User: The target is chloroplastic NAD(P)H-quinone oxidoreductase subunit I from Atribacterota, possibly one domain of it: MFESILIDLAKKLLREKTVDLIIGYGSTHYPFRTEPIVINQEEQADALVWNPFCGNNLARYLKYYKNTQHKIALMVKGCDSRAVQVLLKEDQIKRDRLYLIGLSCPGLVNREKLQKQFPQASPEDFEWKETGWFYRGEQIDPELFLEKTCLRCRYPNPPEYDQLIGKLQTTSPYQTYQKDYLDPIDNLSSEERWDRWSKEMRKCIRCYACRNSCPLCYCQECFADSTQPQWVSPAPTPSDNFLFHLVRTMHMAGRCVECGACERACPVSIPIAQLPLKVEAIIREQFQFEAGTDQESAAPLLTYRENDPGDFVK

The starting minibinder is: DDDEEKAMRLMAEFFLEILAGKATKKRVLRYIEEMDDMYEDVDDEELKELLRLFRRLAYAIYRWLNN

Predicted complex (target, then binder):
Amino acid sequence: MFESILIDLAKKLLREKTVDLIIGYGSTHYPFRTEPIVINQEEQADALVWNPFCGNNLARYLKYYKNTQHKIALMVKGCDSRAVQVLLKEDQIKRDRLYLIGLSCPGLVNREKLQKQFPQASPEDFEWKETGWFYRGEQIDPELFLEKTCLRCRYPNPPEYDQLIGKLQTTSPYQTYQKDYLDPIDNLSSEERWDRWSKEMRKCIRCYACRNSCPLCYCQECFADSTQPQWVSPAPTPSDNFLFHLVRTMHMAGRCVECGACERACPVSIPIAQLPLKVEAIIREQFQFEAGTDQESAAPLLTYRENDPGDFVK
Amino acid sequence: DDDEEKAMRLMAEFFLEILAGKATKKRVLRYIEEMDDMYEDVDDEELKELLRLFRRLAYAIYRWLNN
Repeated sequence: MFESILIDLAKKLLREKTVDLIIGYGSTHYPFRTEPIVINQEEQADALVWNPFCGNNLARYLKYYKNTQHKIALMVKGCDSRAVQVLLKEDQIKRDRLYLIGLSCPGLVNREKLQKQFPQASPEDFEWKETGWFYRGEQIDPELFLEKTCLRCRYPNPPEYDQLIGKLQTTSPYQTYQKDYLDPIDNLSSEERWDRWSKEMRKCIRCYACRNSCPLCYCQECFADSTQPQWVSPAPTPSDNFLFHLVRTMHMAGRCVECGACERACPVSIPIAQLPLKVEAIIREQFQFEAGTDQESAAPLLTYRENDPGDFVK
Repeated sequence: DDDEEKAMRLMAEFFLEILAGKATKKRVLRYIEEMDDMYEDVDDEELKELLRLFRRLAYAIYRWLNN
């Protein structure tokens, strides 16, 4: 099992003082949920898990160590590794502070879809293999239970790692499953798009779960939190909600690693990842650029530049 | 307040149209003109800054569109 190999590596890294701490996933009381954990002692490594419920983009937690000298091991699935590469280019942490434990990702399970399709399932009923997904020994359609953003994933393998656990996938298995995820933007008239998104913005409670889950929303003072000047009011009015999401989406242009963590975090199920994912699709098509894939060219649109984000926070 | 709502809608409609892949050079120029007009109408300095930022995005998109 890959978990035993992962645990053995984690123990070695801590015992040998190769790293000061490891950021990974641990179990919770709910069998289909994991949480990020930080361990700093060899004996704690037995808590680490790797499964399709490991939904956090763990690169998000690196911002808490920017101003320390810690050497950090980080579990990275494909989108986590892409996010680390963006953080390195943006000078938010140095590469020599990191030990990247790479994991090929089969996609993340949407718990609501899983419970609807398999209400009596236990985690041990599911198995993912190179040939596909299985429920109690029978092959099943991943569209029934995987996150829509993972059904469009082009980088199941981490582009950068120091040690790989398991095997790399030879193809991107899912791109043909979720062709219509972005279609609600593409196929509507201007008035229909406005009406659709205004309706979504009325659902928003401005909890900021989407921002707080994003590995690349690391500014010490976000434009949304500023009181002088106040860019958006704290009230969750539809107009101010829309402004928040548009500005965040524009800030993410050319930086988003398409992980979908923002949408997964939304308690009212706004399909909020559609905005940055569509921006990245345009950038990919027009400029042959994908964030966090070791391409050396500067992002072609209003992407992060040295000193740029301060325009919204003064 | 009505001007603030109109400015927000203009920026949102622009952004969503770009995301839909429907924009042409002519269409984007029209958005730039509307943003410039709205800039003169809005009193809120933060909203003026947002209009300037969206105008910058619109101009960048204008330069790389073929049609």

Where do they meet?

Advisor: Binder helices 1 and 3 cover a mostly helical, hydrophobic target surface including Trp194, Trp231, Leu243 and Met250. Below, residues numbered up to 67 are the binder's, and higher ones the target's. All structures and outcomes are computed predictions, not measurements.

User: Leu53 in helix 3 rests on target Met250. What does Leu53 to Glu do?

Advisor: It gives a predicted gain and enters the working design. Glutamate keeps the Met250 contact and adds a hydrogen bond to His251, the likely benefit.

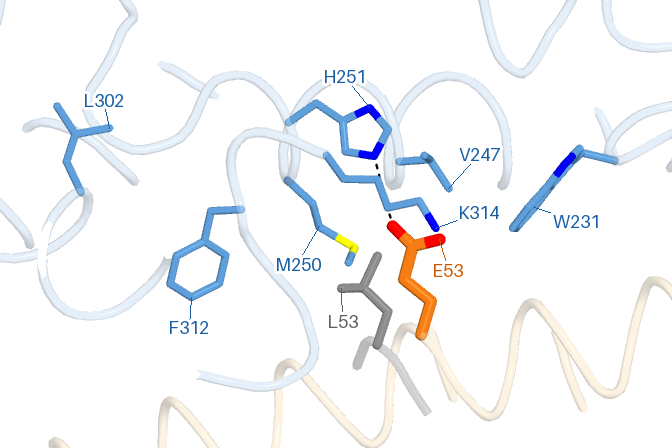
Leu53 to Glu near Met250 and His251, with the old side chain gray, the new orange and target residues blue. In every panel, a dashed line is a polar contact in that particular model; only those that persist from model to model count as bonds in the text.

User: What about Glu46 to Gly with Arg52 to Asp? Glu46 touches Pro229 and Gln230, while Arg52 has no lasting partner.

Advisor: The predicted gain is large, and both are kept. Gly46 only grazes that target loop and Asp52 stays free, but Glu49 gains Pro229 and Glu53 gains Trp231. Helix 3 may settle closer, though neither mutation can be credited alone.

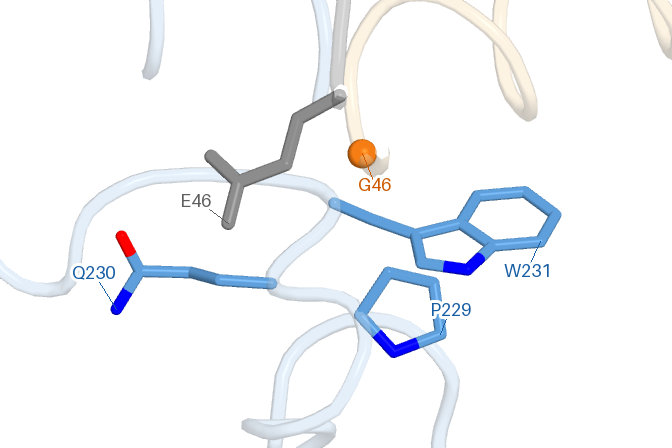
Glu46 to Gly beside Pro229, Gln230 and Trp231.

User: Leu19 in helix 1 nestles among Leu275, Lys278 and Val279. How does Leu19 to Ala fare?

Advisor: It ranks lower, so leucine stays. Alanine reaches only Lys278, probably leaving a hydrophobic hollow underfilled.

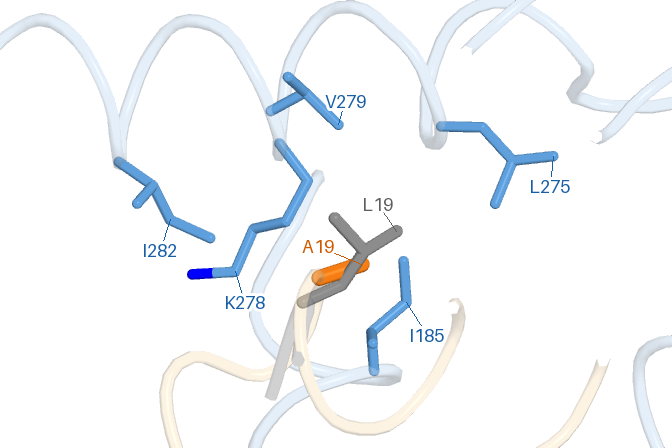
Leu19 to Ala among Leu275, Lys278 and Val279.

User: And Glu13 to Tyr with Leu50 to Ile? Glu13 sits near the like-charged Glu191, and Leu50 touches Trp231.

Advisor: The pair is predicted to improve binding and is carried forward. Tyr13 lies against Ser190 and Trp194 and hydrogen-bonds to Glu191, while Ile50 touches Trp231, Leu243 and Val247. Less repulsion, fuller packing or both could be responsible.

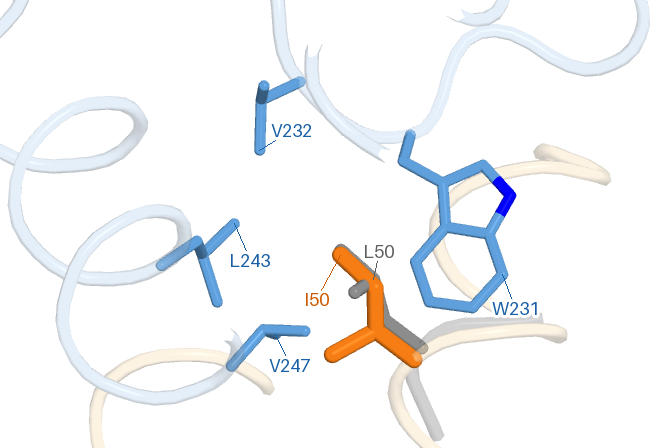
Leu50 to Ile near Trp231, Leu243 and Val247.

User: What of Ile50 to Met with Glu53 to His? Ile50 has those three partners, and Glu53 meets Trp231, Met250 and His251.

Advisor: This variant ranks far lower and is dropped. Met50 keeps the same partners and His53 still hydrogen-bonds to His251, so local contacts explain little. Farther away, Met8 loses Trp194 and Phe242, suggesting a shifted fit.

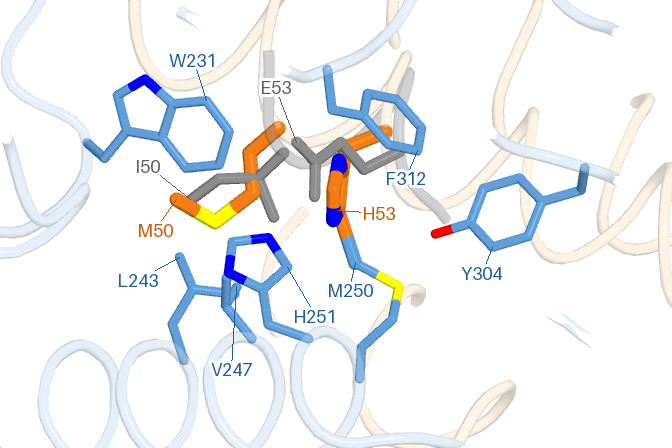
Ile50 to Met and Glu53 to His near Trp231, Met250 and His251.

User: Phe15 touches Leu246, Thr249 and Val279, and Trp64 lies against Gln286 and Phe287. What follows from Phe15 to Leu with Trp64 to Arg?

Advisor: A large predicted loss, so both aromatics stay. Leu15 misses Val279, and Arg64 leaves both partners for glancing contacts elsewhere. Losing broad ring surfaces probably hurts, though each mutation's share is unknown.

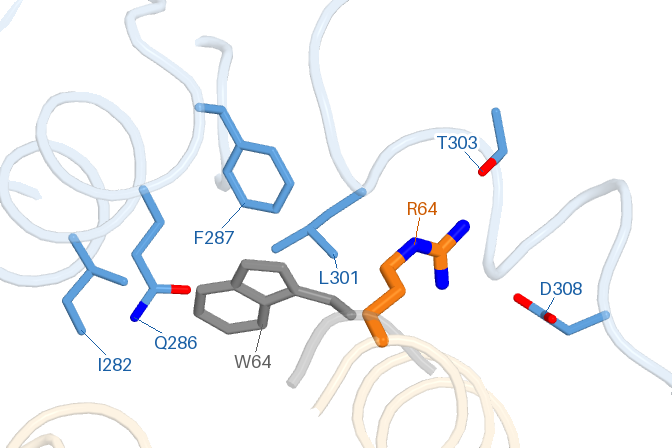
Trp64 to Arg near Gln286, Phe287 and Leu301.

User: How about Ile50 to Phe alone, where isoleucine meets Trp231, Leu243 and Val247?

Advisor: It is predicted to impair binding and is not kept. The ring adds Phe223 and Val232, but Phe15 loses Val279 and Ala20 loses Ile185. Extra bulk here may displace helix 1.

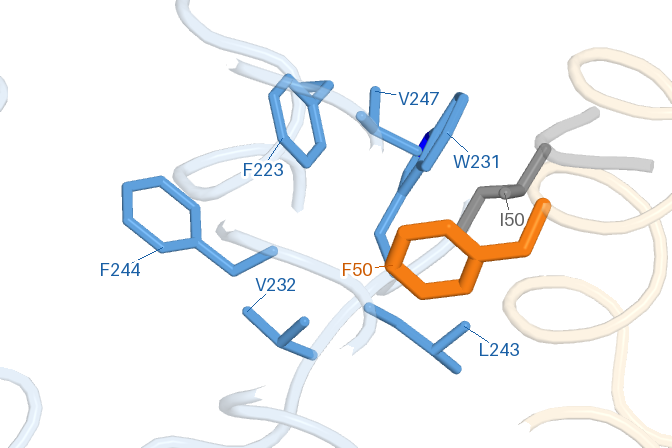
Ile50 to Phe among Phe223, Trp231 and Val232.

User: Arg63, late in helix 3, leans on Phe312. What does Arg63 to Pro do?

Advisor: The rank is about the same, and arginine stays. Proline still touches Phe312, and its usual helix strain may matter less near the chain's end.

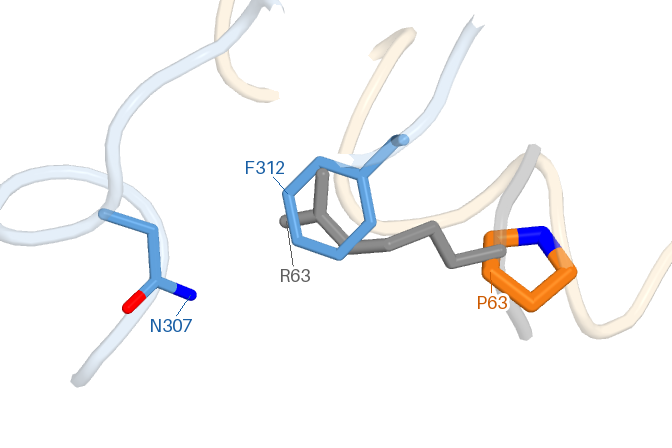
Arg63 to Pro beside Asn307 and Phe312.

User: Ile32 in helix 2 also touches Phe312. What about Ile32 to Met with Arg63 to Ser?

Advisor: Together they are predicted to be harmless, but are not adopted. Met32 merely brushes Val313 and Ser63 has no steady partner, suggesting these Phe312 contacts contribute little.

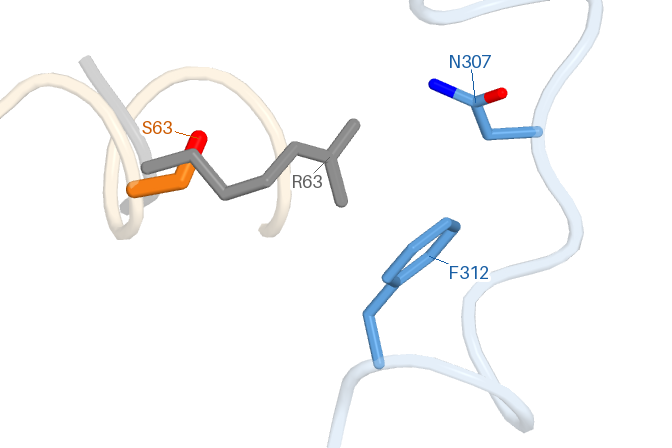
Arg63 to Ser beside Asn307 and Phe312.

User: And Asp52 to Tyr, where aspartate just grazes Pro309?

Advisor: Little change is predicted, so Asp52 remains. Tyrosine finds no lasting contact, probably because this position faces mostly solvent.

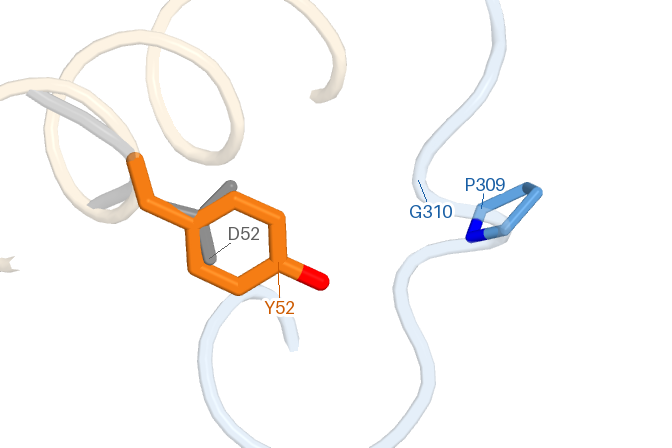
Asp52 to Tyr near Pro309 and Gly310.

User: Met8 in helix 1 contacts Trp194, Ser239, Phe242 and Leu243. How does Met8 to Ile fare?

Advisor: It is predicted to stabilize the complex and joins the working design. Ile8 keeps only Ser239 and Leu243, while Leu47 now also reaches Leu243. A compact side chain may let both helices close around it, though the contacts alone do not settle this.

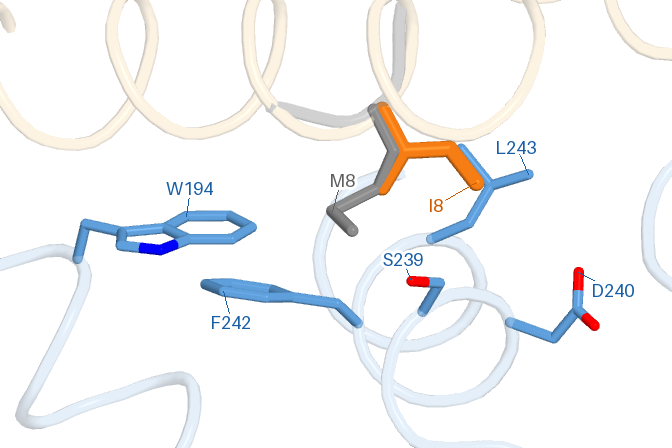
Met8 to Ile near Trp194, Ser239 and Leu243.

User: What about Asp44 to Leu with Arg63 to Pro? Asp44, in a loop, skims Gln230, and Arg63 rests on Phe312.

Advisor: The pair is predicted to be very harmful and is discarded. Leu44 still only skims Gln230, Pro63 leaves Phe312, and Phe15, Leu19 and Glu53 lose hydrophobic contacts. Proline was tolerated earlier, so the loop mutation or the combination may disturb the fit.

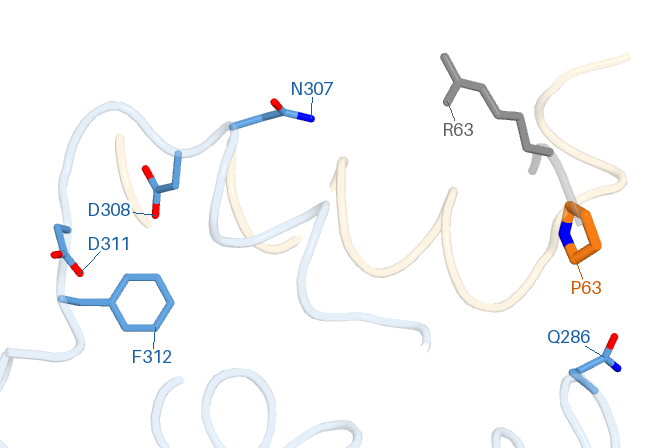
Arg63 to Pro near Gln286 and Phe312.

User: Leu57 in helix 3 touches Met250 and Tyr304. What does Leu57 to Phe do?

Advisor: It ranks about level, and leucine is retained. The ring adds Ala253 and Leu301, but Glu45, Arg56 and Tyr59 lose contacts, perhaps cancelling any benefit.

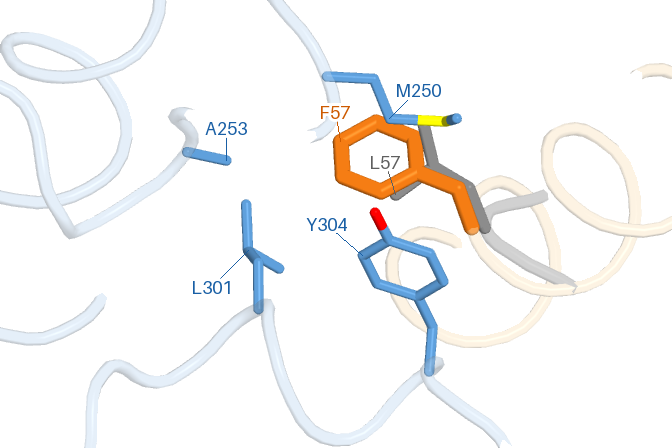
Leu57 to Phe among Met250, Ala253, Leu301 and Tyr304.

User: And Leu16 to Tyr, where helix 1 presses against Arg193 and Trp197?

Advisor: That is predicted to destabilize the complex greatly, so Leu16 stays. Tyrosine keeps both partners, yet Phe15 loses Met250, Leu19 loses Leu275 and Ala20 loses Ile185. The larger ring probably props the helix away.

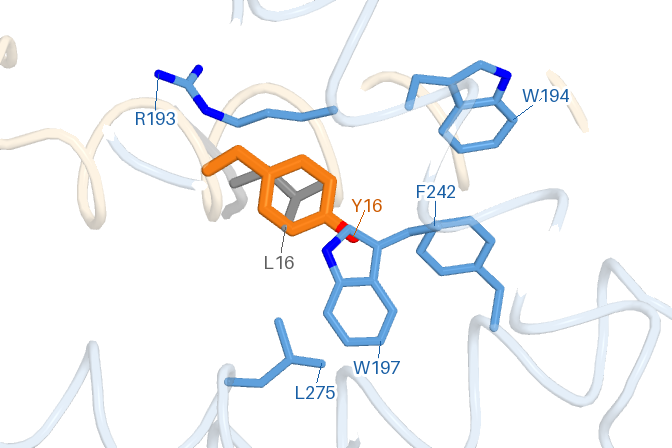
Leu16 to Tyr beside Arg193 and Trp197.

User: Tyr13 now lies on Ser190 and Trp194. What happens with Tyr13 to Asp?

Advisor: The mutation is predicted to be neutral and is not kept. Aspartate hardly reaches either, so the ring seems dispensable. Being shorter than the original glutamate, it may also keep its charge clear of Glu191.

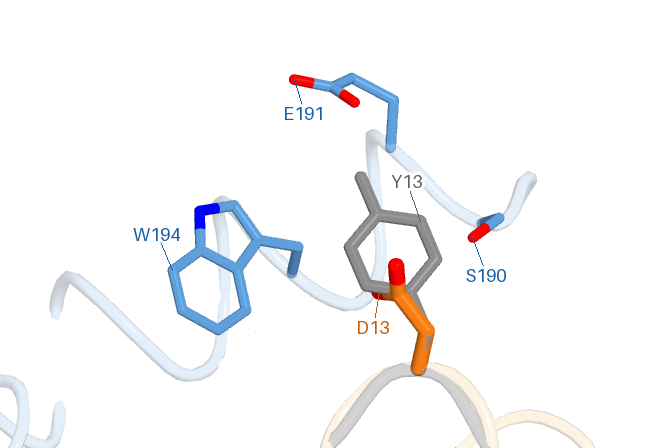
Tyr13 to Asp near Ser190, Glu191 and Trp194.

User: What about Leu57 to Phe with Tyr59 to Lys? Leu57 meets Met250 and Tyr304, and Tyr59 meets Pro309 and Phe312.

Advisor: The rank hardly moves, and the working design stands. Phe57 trades Tyr304 for Leu301 and Lys59 has no steady partner, again suggesting that the edge around Phe312 is forgiving.

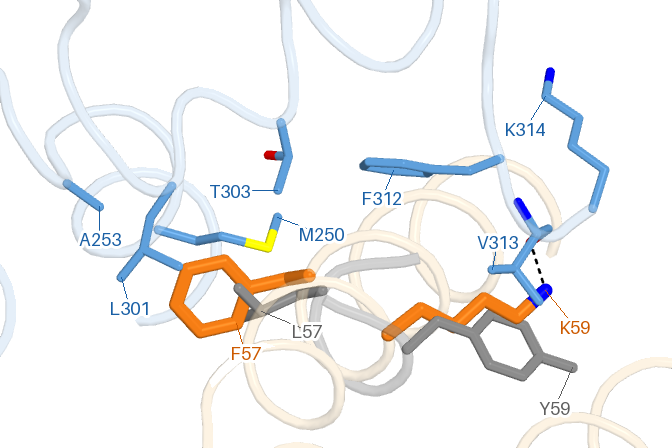
Leu57 to Phe and Tyr59 to Lys near Met250, Leu301 and Phe312.

User: And Leu19 to His with Lys22 to Phe? Leu19 contacts Leu275, Lys278 and Val279, while Lys22, in a loop, brushes Asp186 and Arg193.

Advisor: A large predicted loss rules this variant out. His19 hydrogen-bonds to the Gln274 backbone but loses Val279, and Phe22 stays peripheral. A polar ring in a hydrophobic hollow is a plausible cause, though Phe22 may contribute.

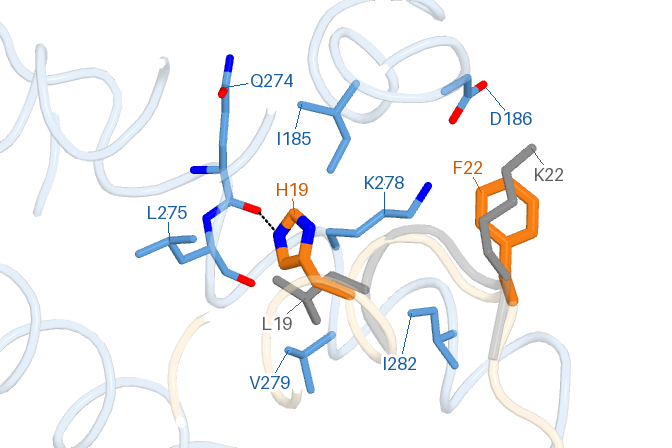
Leu19 to His and Lys22 to Phe near Asp186, Gln274 and Val279.

User: Which design ranks highest overall?

Advisor: The one carrying Ile8, Tyr13, Gly46, Ile50, Asp52 and Glu53, which ranks far higher than the start and has a confidently predicted interface: DDDEEKAIRLMAYFFLEILAGKATKKRVLRYIEEMDDMYEDVDDEGLKEILDEFRRLAYAIYRWLNN

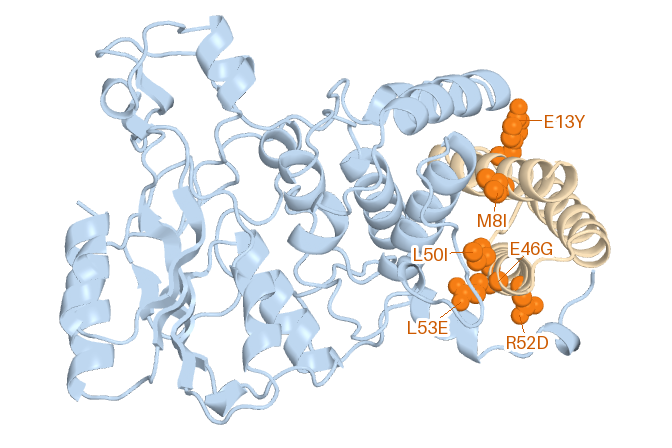
The final complex, with the target pale blue, the binder pale orange and mutated side chains as orange spheres.

User: What does this target want from a binder?

Advisor: The predictions favor closely sized hydrophobic side chains on two helices. On helix 1, that means compact Ile8 against Leu243, Leu16 against Trp197, and Leu19 between Leu275 and Val279. On helix 3, they favor Ile50 by Trp231 and Val247, and Glu53 hydrogen-bonding to His251. Aromatic Phe15 with Trp64, and Gly46 with Asp52, are supported only as pairs.

Positions 13, 52, 57, 59 and 63 tolerate some variation. The predictions disfavor bulky rings at 16 or 50, a small or probably a polar residue at 19, and the pairings Met50 with His53 and Leu44 with Pro63. New contacts seem to help little when they cost existing packing.